# Mutating a minibinder against UDP-glucose 4-epimerase

The target is a bacterial UDP-glucose 4-epimerase.

Target sequence: MDKKRLSATVAAKKVIEQLRCAHGELIFHQSGGCCDGSMPMCFKKDDFIIGSRDVCLGEVHGCKFFMAPDQYSYYENMTICLDIVEGRGSSFSLEIPLGVRFMAVSSVTN

Starting minibinder: NNSARENLHVMIRYYIGGVPHHIAVGPESDLDESRDEVVAAYEALKASGDDSEDTKRNLAFMRRTIRRLDRAIAEQ

This is the structural model for those sequences.
Amino acid sequence: MDKKRLSATVAAKKVIEQLRCAHGELIFHQSGGCCDGSMPMCFKKDDFIIGSRDVCLGEVHGCKFFMAPDQYSYYENMTICLDIVEGRGSSFSLEIPLGVRFMAVSSVTN
Amino acid sequence: NNSARENLHVMIRYYIGGVPHHIAVGPESDLDESRDEVVAAYEALKASGDDSEDTKRNLAFMRRTIRRLDRAIAEQ
Repeated sequence: MDKKRLSATVAAKKVIEQLRCAHGELIFHQSGGCCDGSMPMCFKKDDFIIGSRDVCLGEVHGCKFFMAPDQYSYYENMTICLDIVEGRGSSFSLEIPLGVRFMAVSSVTN
Repeated sequence: NNSARENLHVMIRYYIGGVPHHIAVGPESDLDESRDEVVAAYEALKASGDDSEDTKRNLAFMRRTIRRLDRAIAEQ
């Protein structure tokens, strides 16, 4: 099986399914400076404009995952696993009302 | 009980003169303050004279976001 750039834990997939059921198509976006820290955020596809400079890393559980270009350069040689943890950030992400937040766990690829 | 508020998970990113700006609106945002901020951004971006496709999309998105904020305010 080919090496996956993007993956998600079972817990994160369950949250994605819940959000997709409630909101329809979703996207993820990670930027380095817009909302306290470098956290992935989840939006309804139509509630986020993908900028011309954003880079698509691929899909995770049926959702496209984008990064701002400065974030992409940092993660260029990394594999990303999307996880879910309890707690709240200051983000406006769709999962926050569920009492959880998405996080990106990165590791260096070969 | 305010479904318009609960569905507000919006990030607006735009540039004026190459300078990046952003506005985030969520269910816990102060609706009146957020509306004022988006209106001010809309007017500033419109006044910039930029006619790129990115700017056209952002202006339309700002207008839609203002309508959603107005609906949420009315439902309070």

Every structure and binding outcome described here is a computational prediction, not a measurement.

## The second helix and the hairpin

The first design carries D54->W and F61->I, both in the binder's second helix. The binder's D54 only grazes target S52, while F61 rests against target D47 and I49. For this variant, binding probably deteriorates sharply, and no dependable bound arrangement emerges. The bulky tryptophan may be hard to fit, or isoleucine may be a poor substitute for the ring, but this design cannot separate the two. The starting sequence remains the incumbent.

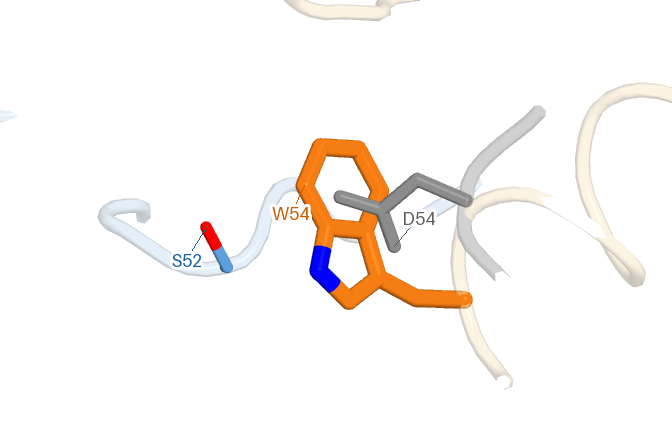
D54->W beside target S52, with the old side chain in gray, the new one in orange and the target in blue. Throughout, dashed lines are the polar contacts of just the one model drawn; the description keeps to bonds found in a majority of the models.

The next design pairs H22->Y, in the binder's second strand, with F61->L. H22 lies against target C34, and F61 against target D47 and I49. Binding rises, per the model, and this becomes the incumbent. Y22 covers target G33 as well as C34, whereas L61 keeps only I49. Elsewhere, binder M11 gains a backbone-to-backbone hydrogen bond with target D47, and binder D54 and N58 settle against target G51 and I49, respectively. The larger ring at 22 is a plausible contributor, though the two mutations arrive together.

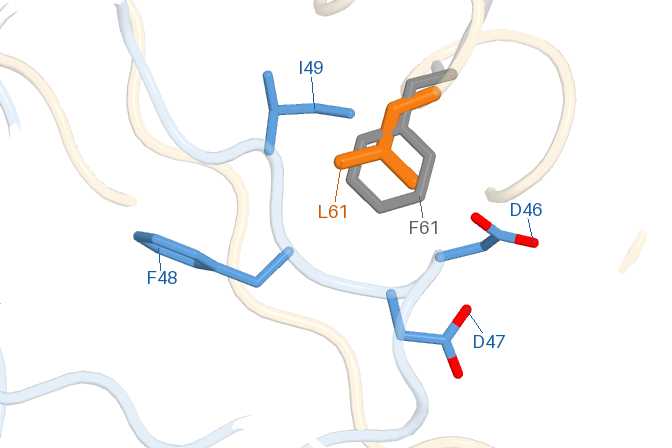
F61->L with target D46, D47, F48 and I49.

## The loop before the first strand

N7->V changes a binder loop residue that has no lasting contact with the target. With this mutation, the complex seems far more tightly bound, and the design takes over as incumbent.

V7 makes no lasting contact either. Nearby, binder H9 trades a hydrogen bond to the backbone of target F92 for one to L94 and leaves P97, while binder D54 comes to rest on target S52. These shifts do not readily explain so large a gain. Valine favors extended backbones, so it may help organize the approach to the first strand.

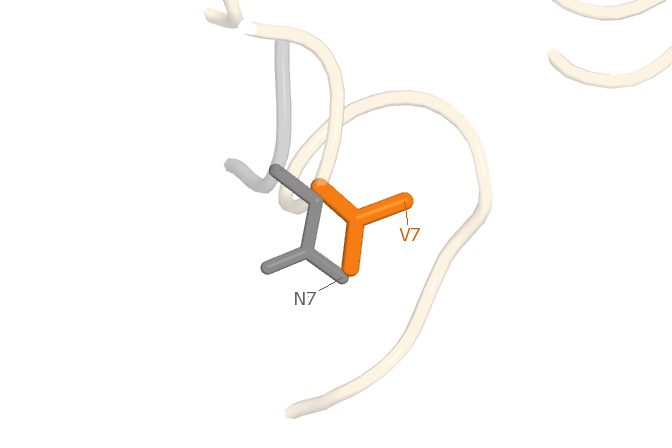
N7->V, with no target residue near enough to be drawn.

## The helix over target I49

R57->D and L61->F come together in the second helix. R57 lies on target I49 and hydrogen bonds to the backbone of I50, while L61 touches I49 alone. The calculations indicate that the pair favors complex formation, so the incumbent now carries Y22, V7 and D57, with the original phenylalanine back at 61.

D57 only skims I49, but F61 spreads across target D47, F48 and I49. Binder M11 picks up target C34, and H9 moves its hydrogen bond from the backbone of target L94 to that of S93. The ring's broader coverage could outweigh the lost arginine contacts, although neither mutation can be credited separately.

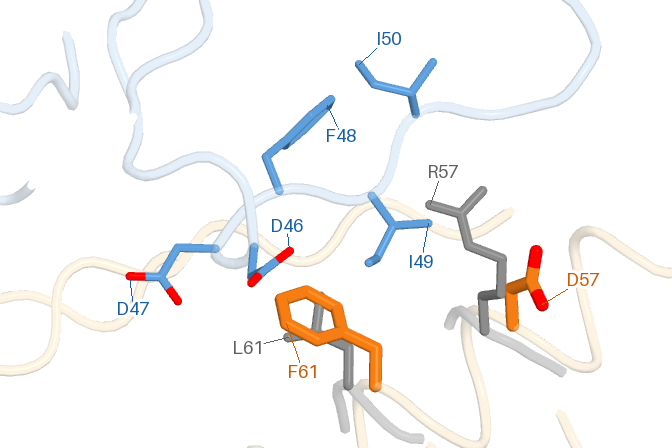
L61->F and R57->D with target D46, D47, F48, I49 and I50.

## The two strands and the neighboring helix

R13->K alters the binder's first strand. R13 hydrogen bonds to target H29 and the backbone of I49, leans on F48 and forms a salt bridge with the target's D54. Predicted affinity falls far below the incumbent's.

Lysine keeps the salt bridge and the F48 contact but makes neither hydrogen bond. Binder M11 also loses target F92, and Y22 loses its hydrogen bond to target S31. Positive charge alone appears insufficient: arginine's flat guanidinium group can donate hydrogen bonds in several directions over a span that lysine's single amine cannot cover.

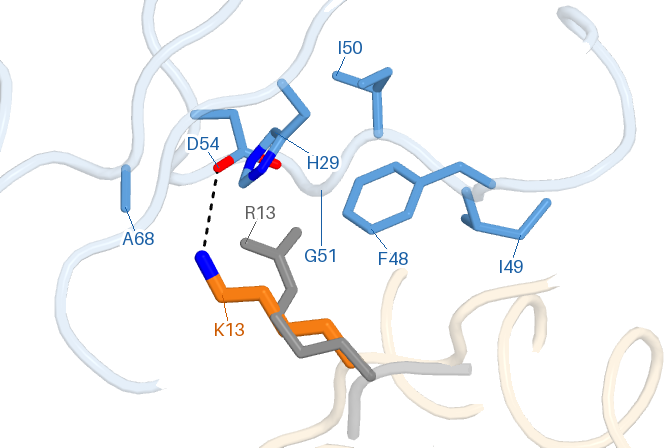
R13->K among target H29, F48, I49, I50, G51, D54 and A68.

Y22->H puts histidine back in the second strand, where tyrosine hydrogen bonds to target S31 and lies over G33 and C34. Predicted binding is greatly diminished by it. H22 holds no stable contact with the target, and binder M11 loses C34 too. This isolates position 22 and shows that tyrosine matters in the incumbent, probably because its longer ring reaches a loop that histidine covers poorly.

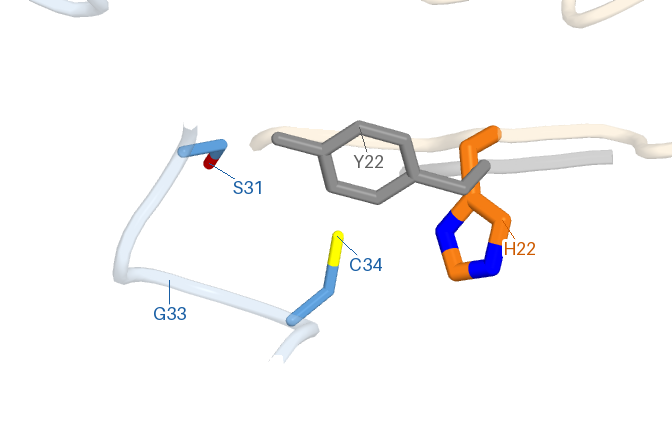
Y22->H with target S31, G33 and C34.

F61->I now appears on its own, replacing the helix ring that spans target D47, F48 and I49. For this variant, binding probably deteriorates severely, and the model finds no reliable way to seat the binder. This mutation could therefore have been enough to spoil the first design. Since leucine was accommodated earlier, the trouble is probably more than the missing ring. Isoleucine branches right next to the backbone, which may suit both the helix and this surface badly.

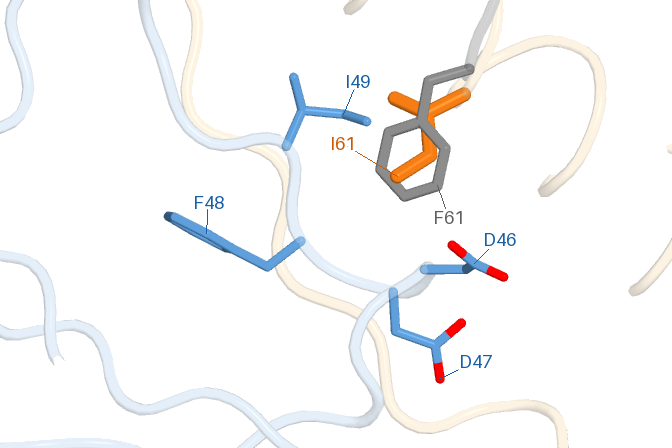
F61->I with target D46, D47, F48 and I49.

## Along the two helices

N58->V changes a second-helix residue that just brushes target I49. Binding holds steady, per the model, and the incumbent stays. Valine brushes I49 just as lightly, and binder H9 loses touch with target F43 at no evident cost. A hydrophobic side chain apparently earns little if it comes no closer to its neighbor.

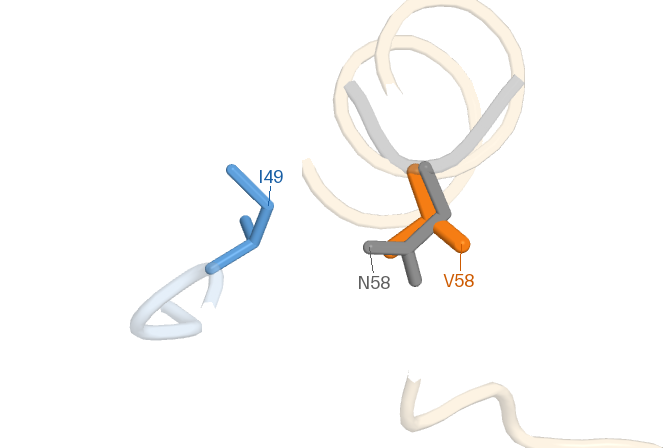
N58->V beside target I49.

Another design combines N58->V with S29->Q. The binder's S29 sits in a loop without a regular target partner, and N58 is at the fringe of target I49. With both mutations, the complex seems about as tightly bound as the incumbent, which is kept. Q29 finds no partner, and V58 remains marginal. Binder H9 gains a hydrogen bond to the backbone of target L94, while binder R68 ends up near the like-charged target K44. These effects may be small, or they may cancel.

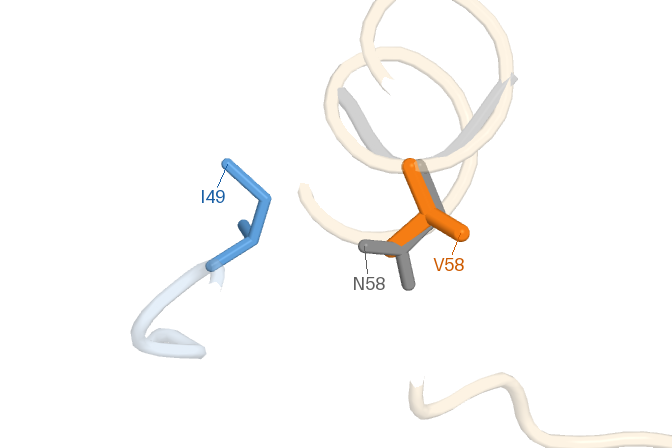
N58->V, from the design with two mutations, next to target I49.

S34->K adds a positive charge to the binder's first helix, where serine has no sustained contact with the target. The calculations indicate that it is roughly neutral toward complex formation, and it is not carried forward. The lysine does not engage the target either, which probably explains the indifference. Binder H9 loses its hydrogen bond to the backbone of target S93 without an apparent penalty.

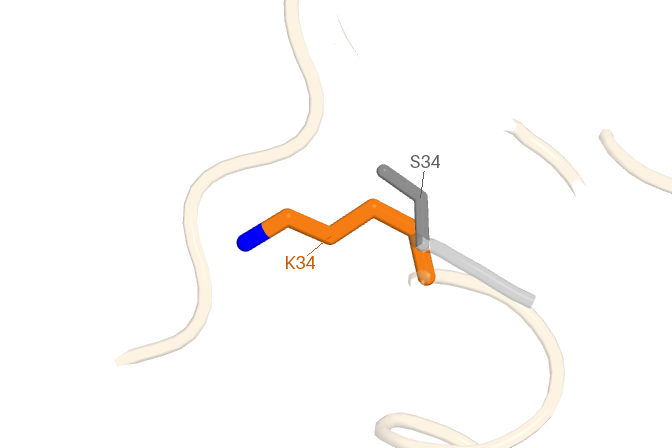
S34->K, with no target residue close enough to appear.

## The first strand and the surface around target F48

M11->E places an acid in the binder's first strand. The methionine nestles among target C34, M41, F43, F48 and F92, and its backbone hydrogen bonds to that of D47. Predicted affinity decreases steeply relative to the incumbent.

Glutamate retains the backbone bond and touches F43 and F48, but gives up C34, M41 and F92. Binder H9 also loses target F43, F92 and its bond to S93. The likely problem is a charged group in a greasy pocket, where it must shed water and gets little in return.

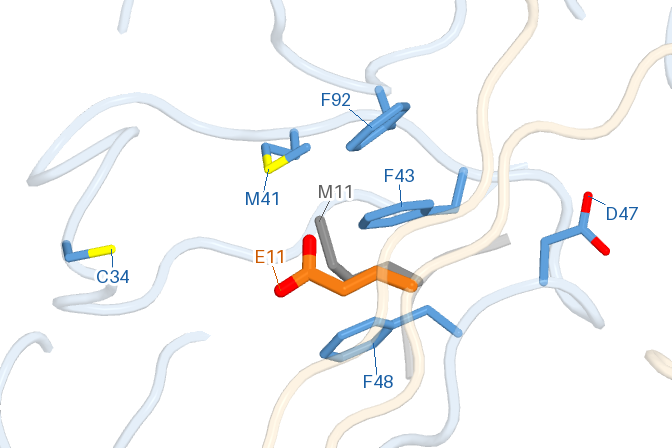
M11->E among target C34, M41, F43, D47, F48 and F92.

D57->E lengthens the second-helix acid that skims target I49. Predicted binding is essentially unaffected, so D57 stays. Glutamate rests more fully on I49, while binder Y22 loses its hydrogen bond to target S31. Either these changes offset each other or neither counts for much. The result also suggests that tyrosine's value at 22 goes beyond that hydrogen bond.

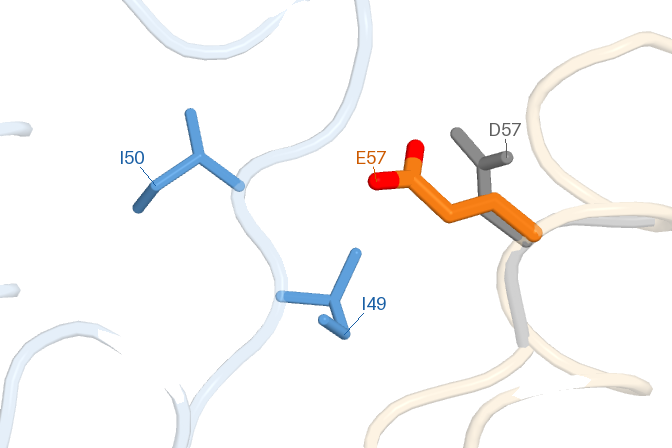
D57->E with target I49 and I50.

M11->R brings a long, positive side chain to the spot where methionine meets target C34, M41, F43, F48 and F92. For this variant, binding probably deteriorates a great deal. Arginine keeps M41, F43, F48 and the backbone bond to D47, but misses C34 and F92. Binder Y22 loses target S31 and G33, and H9 loses F43. With both charges faring badly, the pocket appears to want a nonpolar occupant.

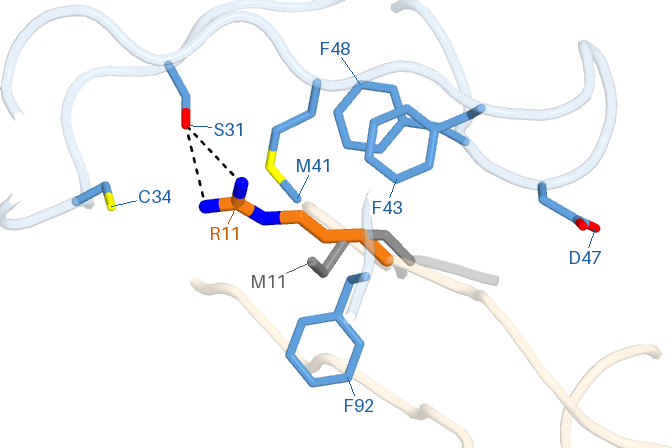
M11->R among target S31, C34, M41, F43, D47, F48 and F92.

R13->M puts an uncharged chain in place of the arginine that links target H29, F48, the I49 backbone and D54. Binding drops sharply, per the model, with no trustworthy structure for the complex. Methionine could in principle lie against F48, but it offers neither the charge nor the hydrogen bond donors. Taken with the lysine result, this suggests that the site needs both.

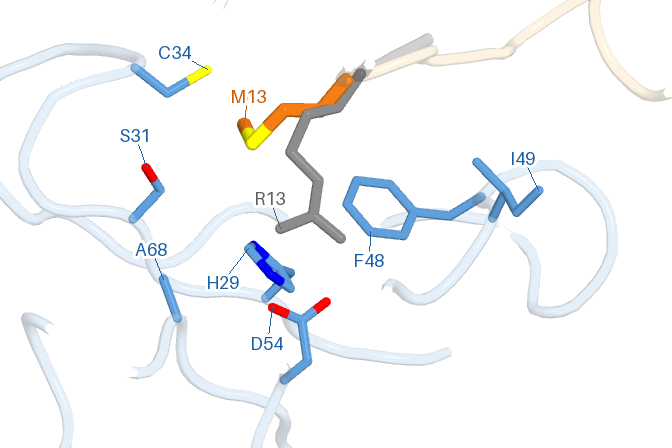
R13->M among target H29, S31, C34, F48, I49, D54 and A68.

## The edges near target F92 and D47

G26->M, in the loop after the second strand, comes with R64->L in the second helix. G26 makes glancing contact with target F92, as R64 does with I49. With these mutations, the complex seems more loosely bound than the incumbent.

M26 does lie against F92, but L64 has no consistent target contact. Binder H9 loses target F43 and switches its hydrogen bond from the backbone of S93 to that of F92. The loop may need glycine's flexibility, or the arginine's charge may be useful near target D47; the design cannot tell us which mutation is responsible.

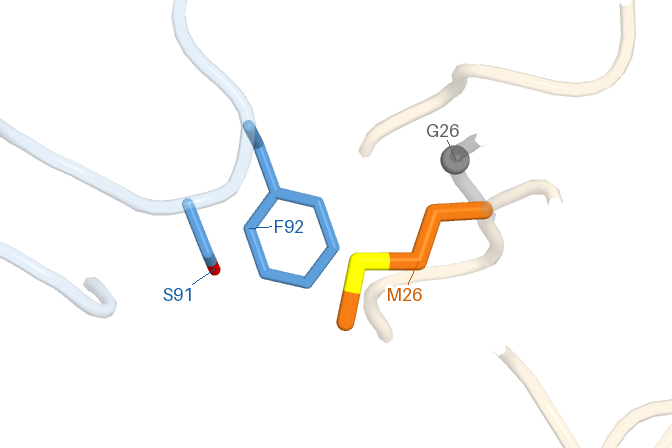
G26->M with target S91 and F92.

R68->I changes the second-helix arginine that forms a salt bridge with target D47. The calculations indicate that it disfavors complex formation, and the incumbent stands. I68 does not stay in touch with the target, and binder H9 loses its bond to target S93. Binder R64 takes over the pairing with D47, but that apparently falls short of making up for the loss.

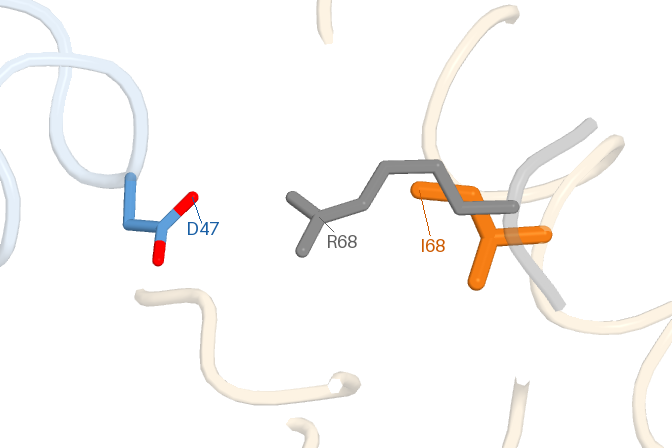
R68->I near target D47.

R68->F offers an aromatic ring in place of the same salt bridge to target D47. Predicted affinity decreases relative to the incumbent. Phenylalanine finds no lasting partner, and H9 again lets go of target S93. Both nonpolar replacements point the same way: this position probably contributes through its positive charge and has no hydrophobic surface within easy reach.

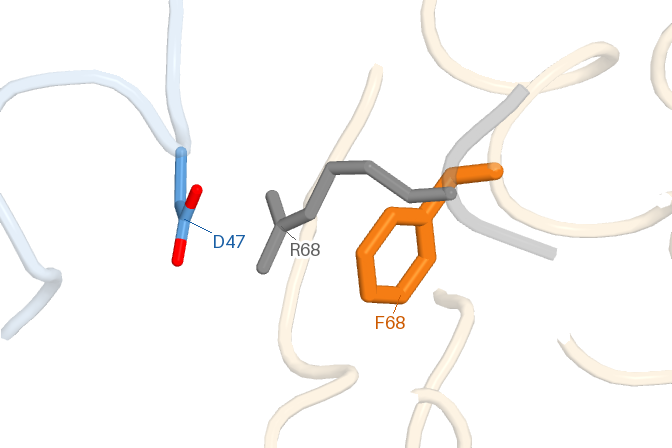
R68->F near target D47.

## What this target wants

The best design overall carries N7->V, H22->Y and R57->D. It is predicted to bind far better than the starting sequence, with a confidently modelled interface.

Final minibinder: NNSAREVLHVMIRYYIGGVPHYIAVGPESDLDESRDEVVAAYEALKASGDDSEDTKDNLAFMRRTIRRLDRAIAEQ

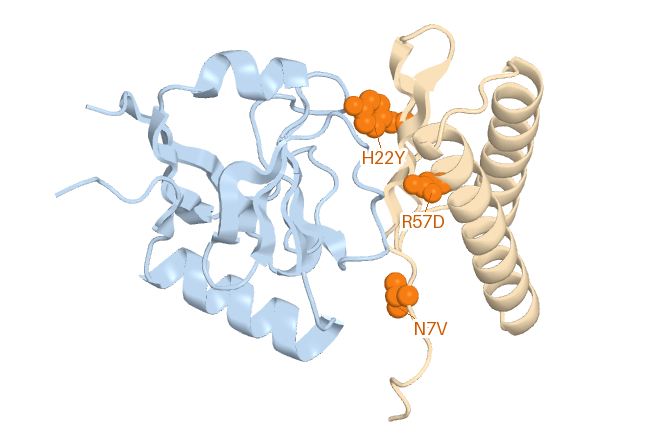
The whole final complex, with the target in pale blue, the binder in pale orange and the side chains that differ from the start as orange spheres.

The predictions favor an interface built around the binder's first strand. Position 11 wants a nonpolar side chain such as methionine to fill the pocket of target C34, M41, F43, F48 and F92. Position 13 wants arginine, which pairs with the target's D54 while hydrogen bonding to H29 and the I49 backbone.

Around that core, the models prefer tyrosine at 22 over target G33 and C34, phenylalanine at 61 across D47 to I49, and arginine at 68 opposite D47. Valine at 7 is strongly favored despite making no lasting contact. Binder H9, V10, A24 and E28 also meet the target but were never mutated, and binder D54 was never changed alone, so their preferences remain open. The substitutions at 29, 34 and 58, and the exchange of one acid for another at 57, make little predicted difference.

The predictions argue against charge at 11, lysine or methionine at 13, histidine at 22, isoleucine at 61, nonpolar residues at 68, and the combination of methionine at 26 with leucine at 64.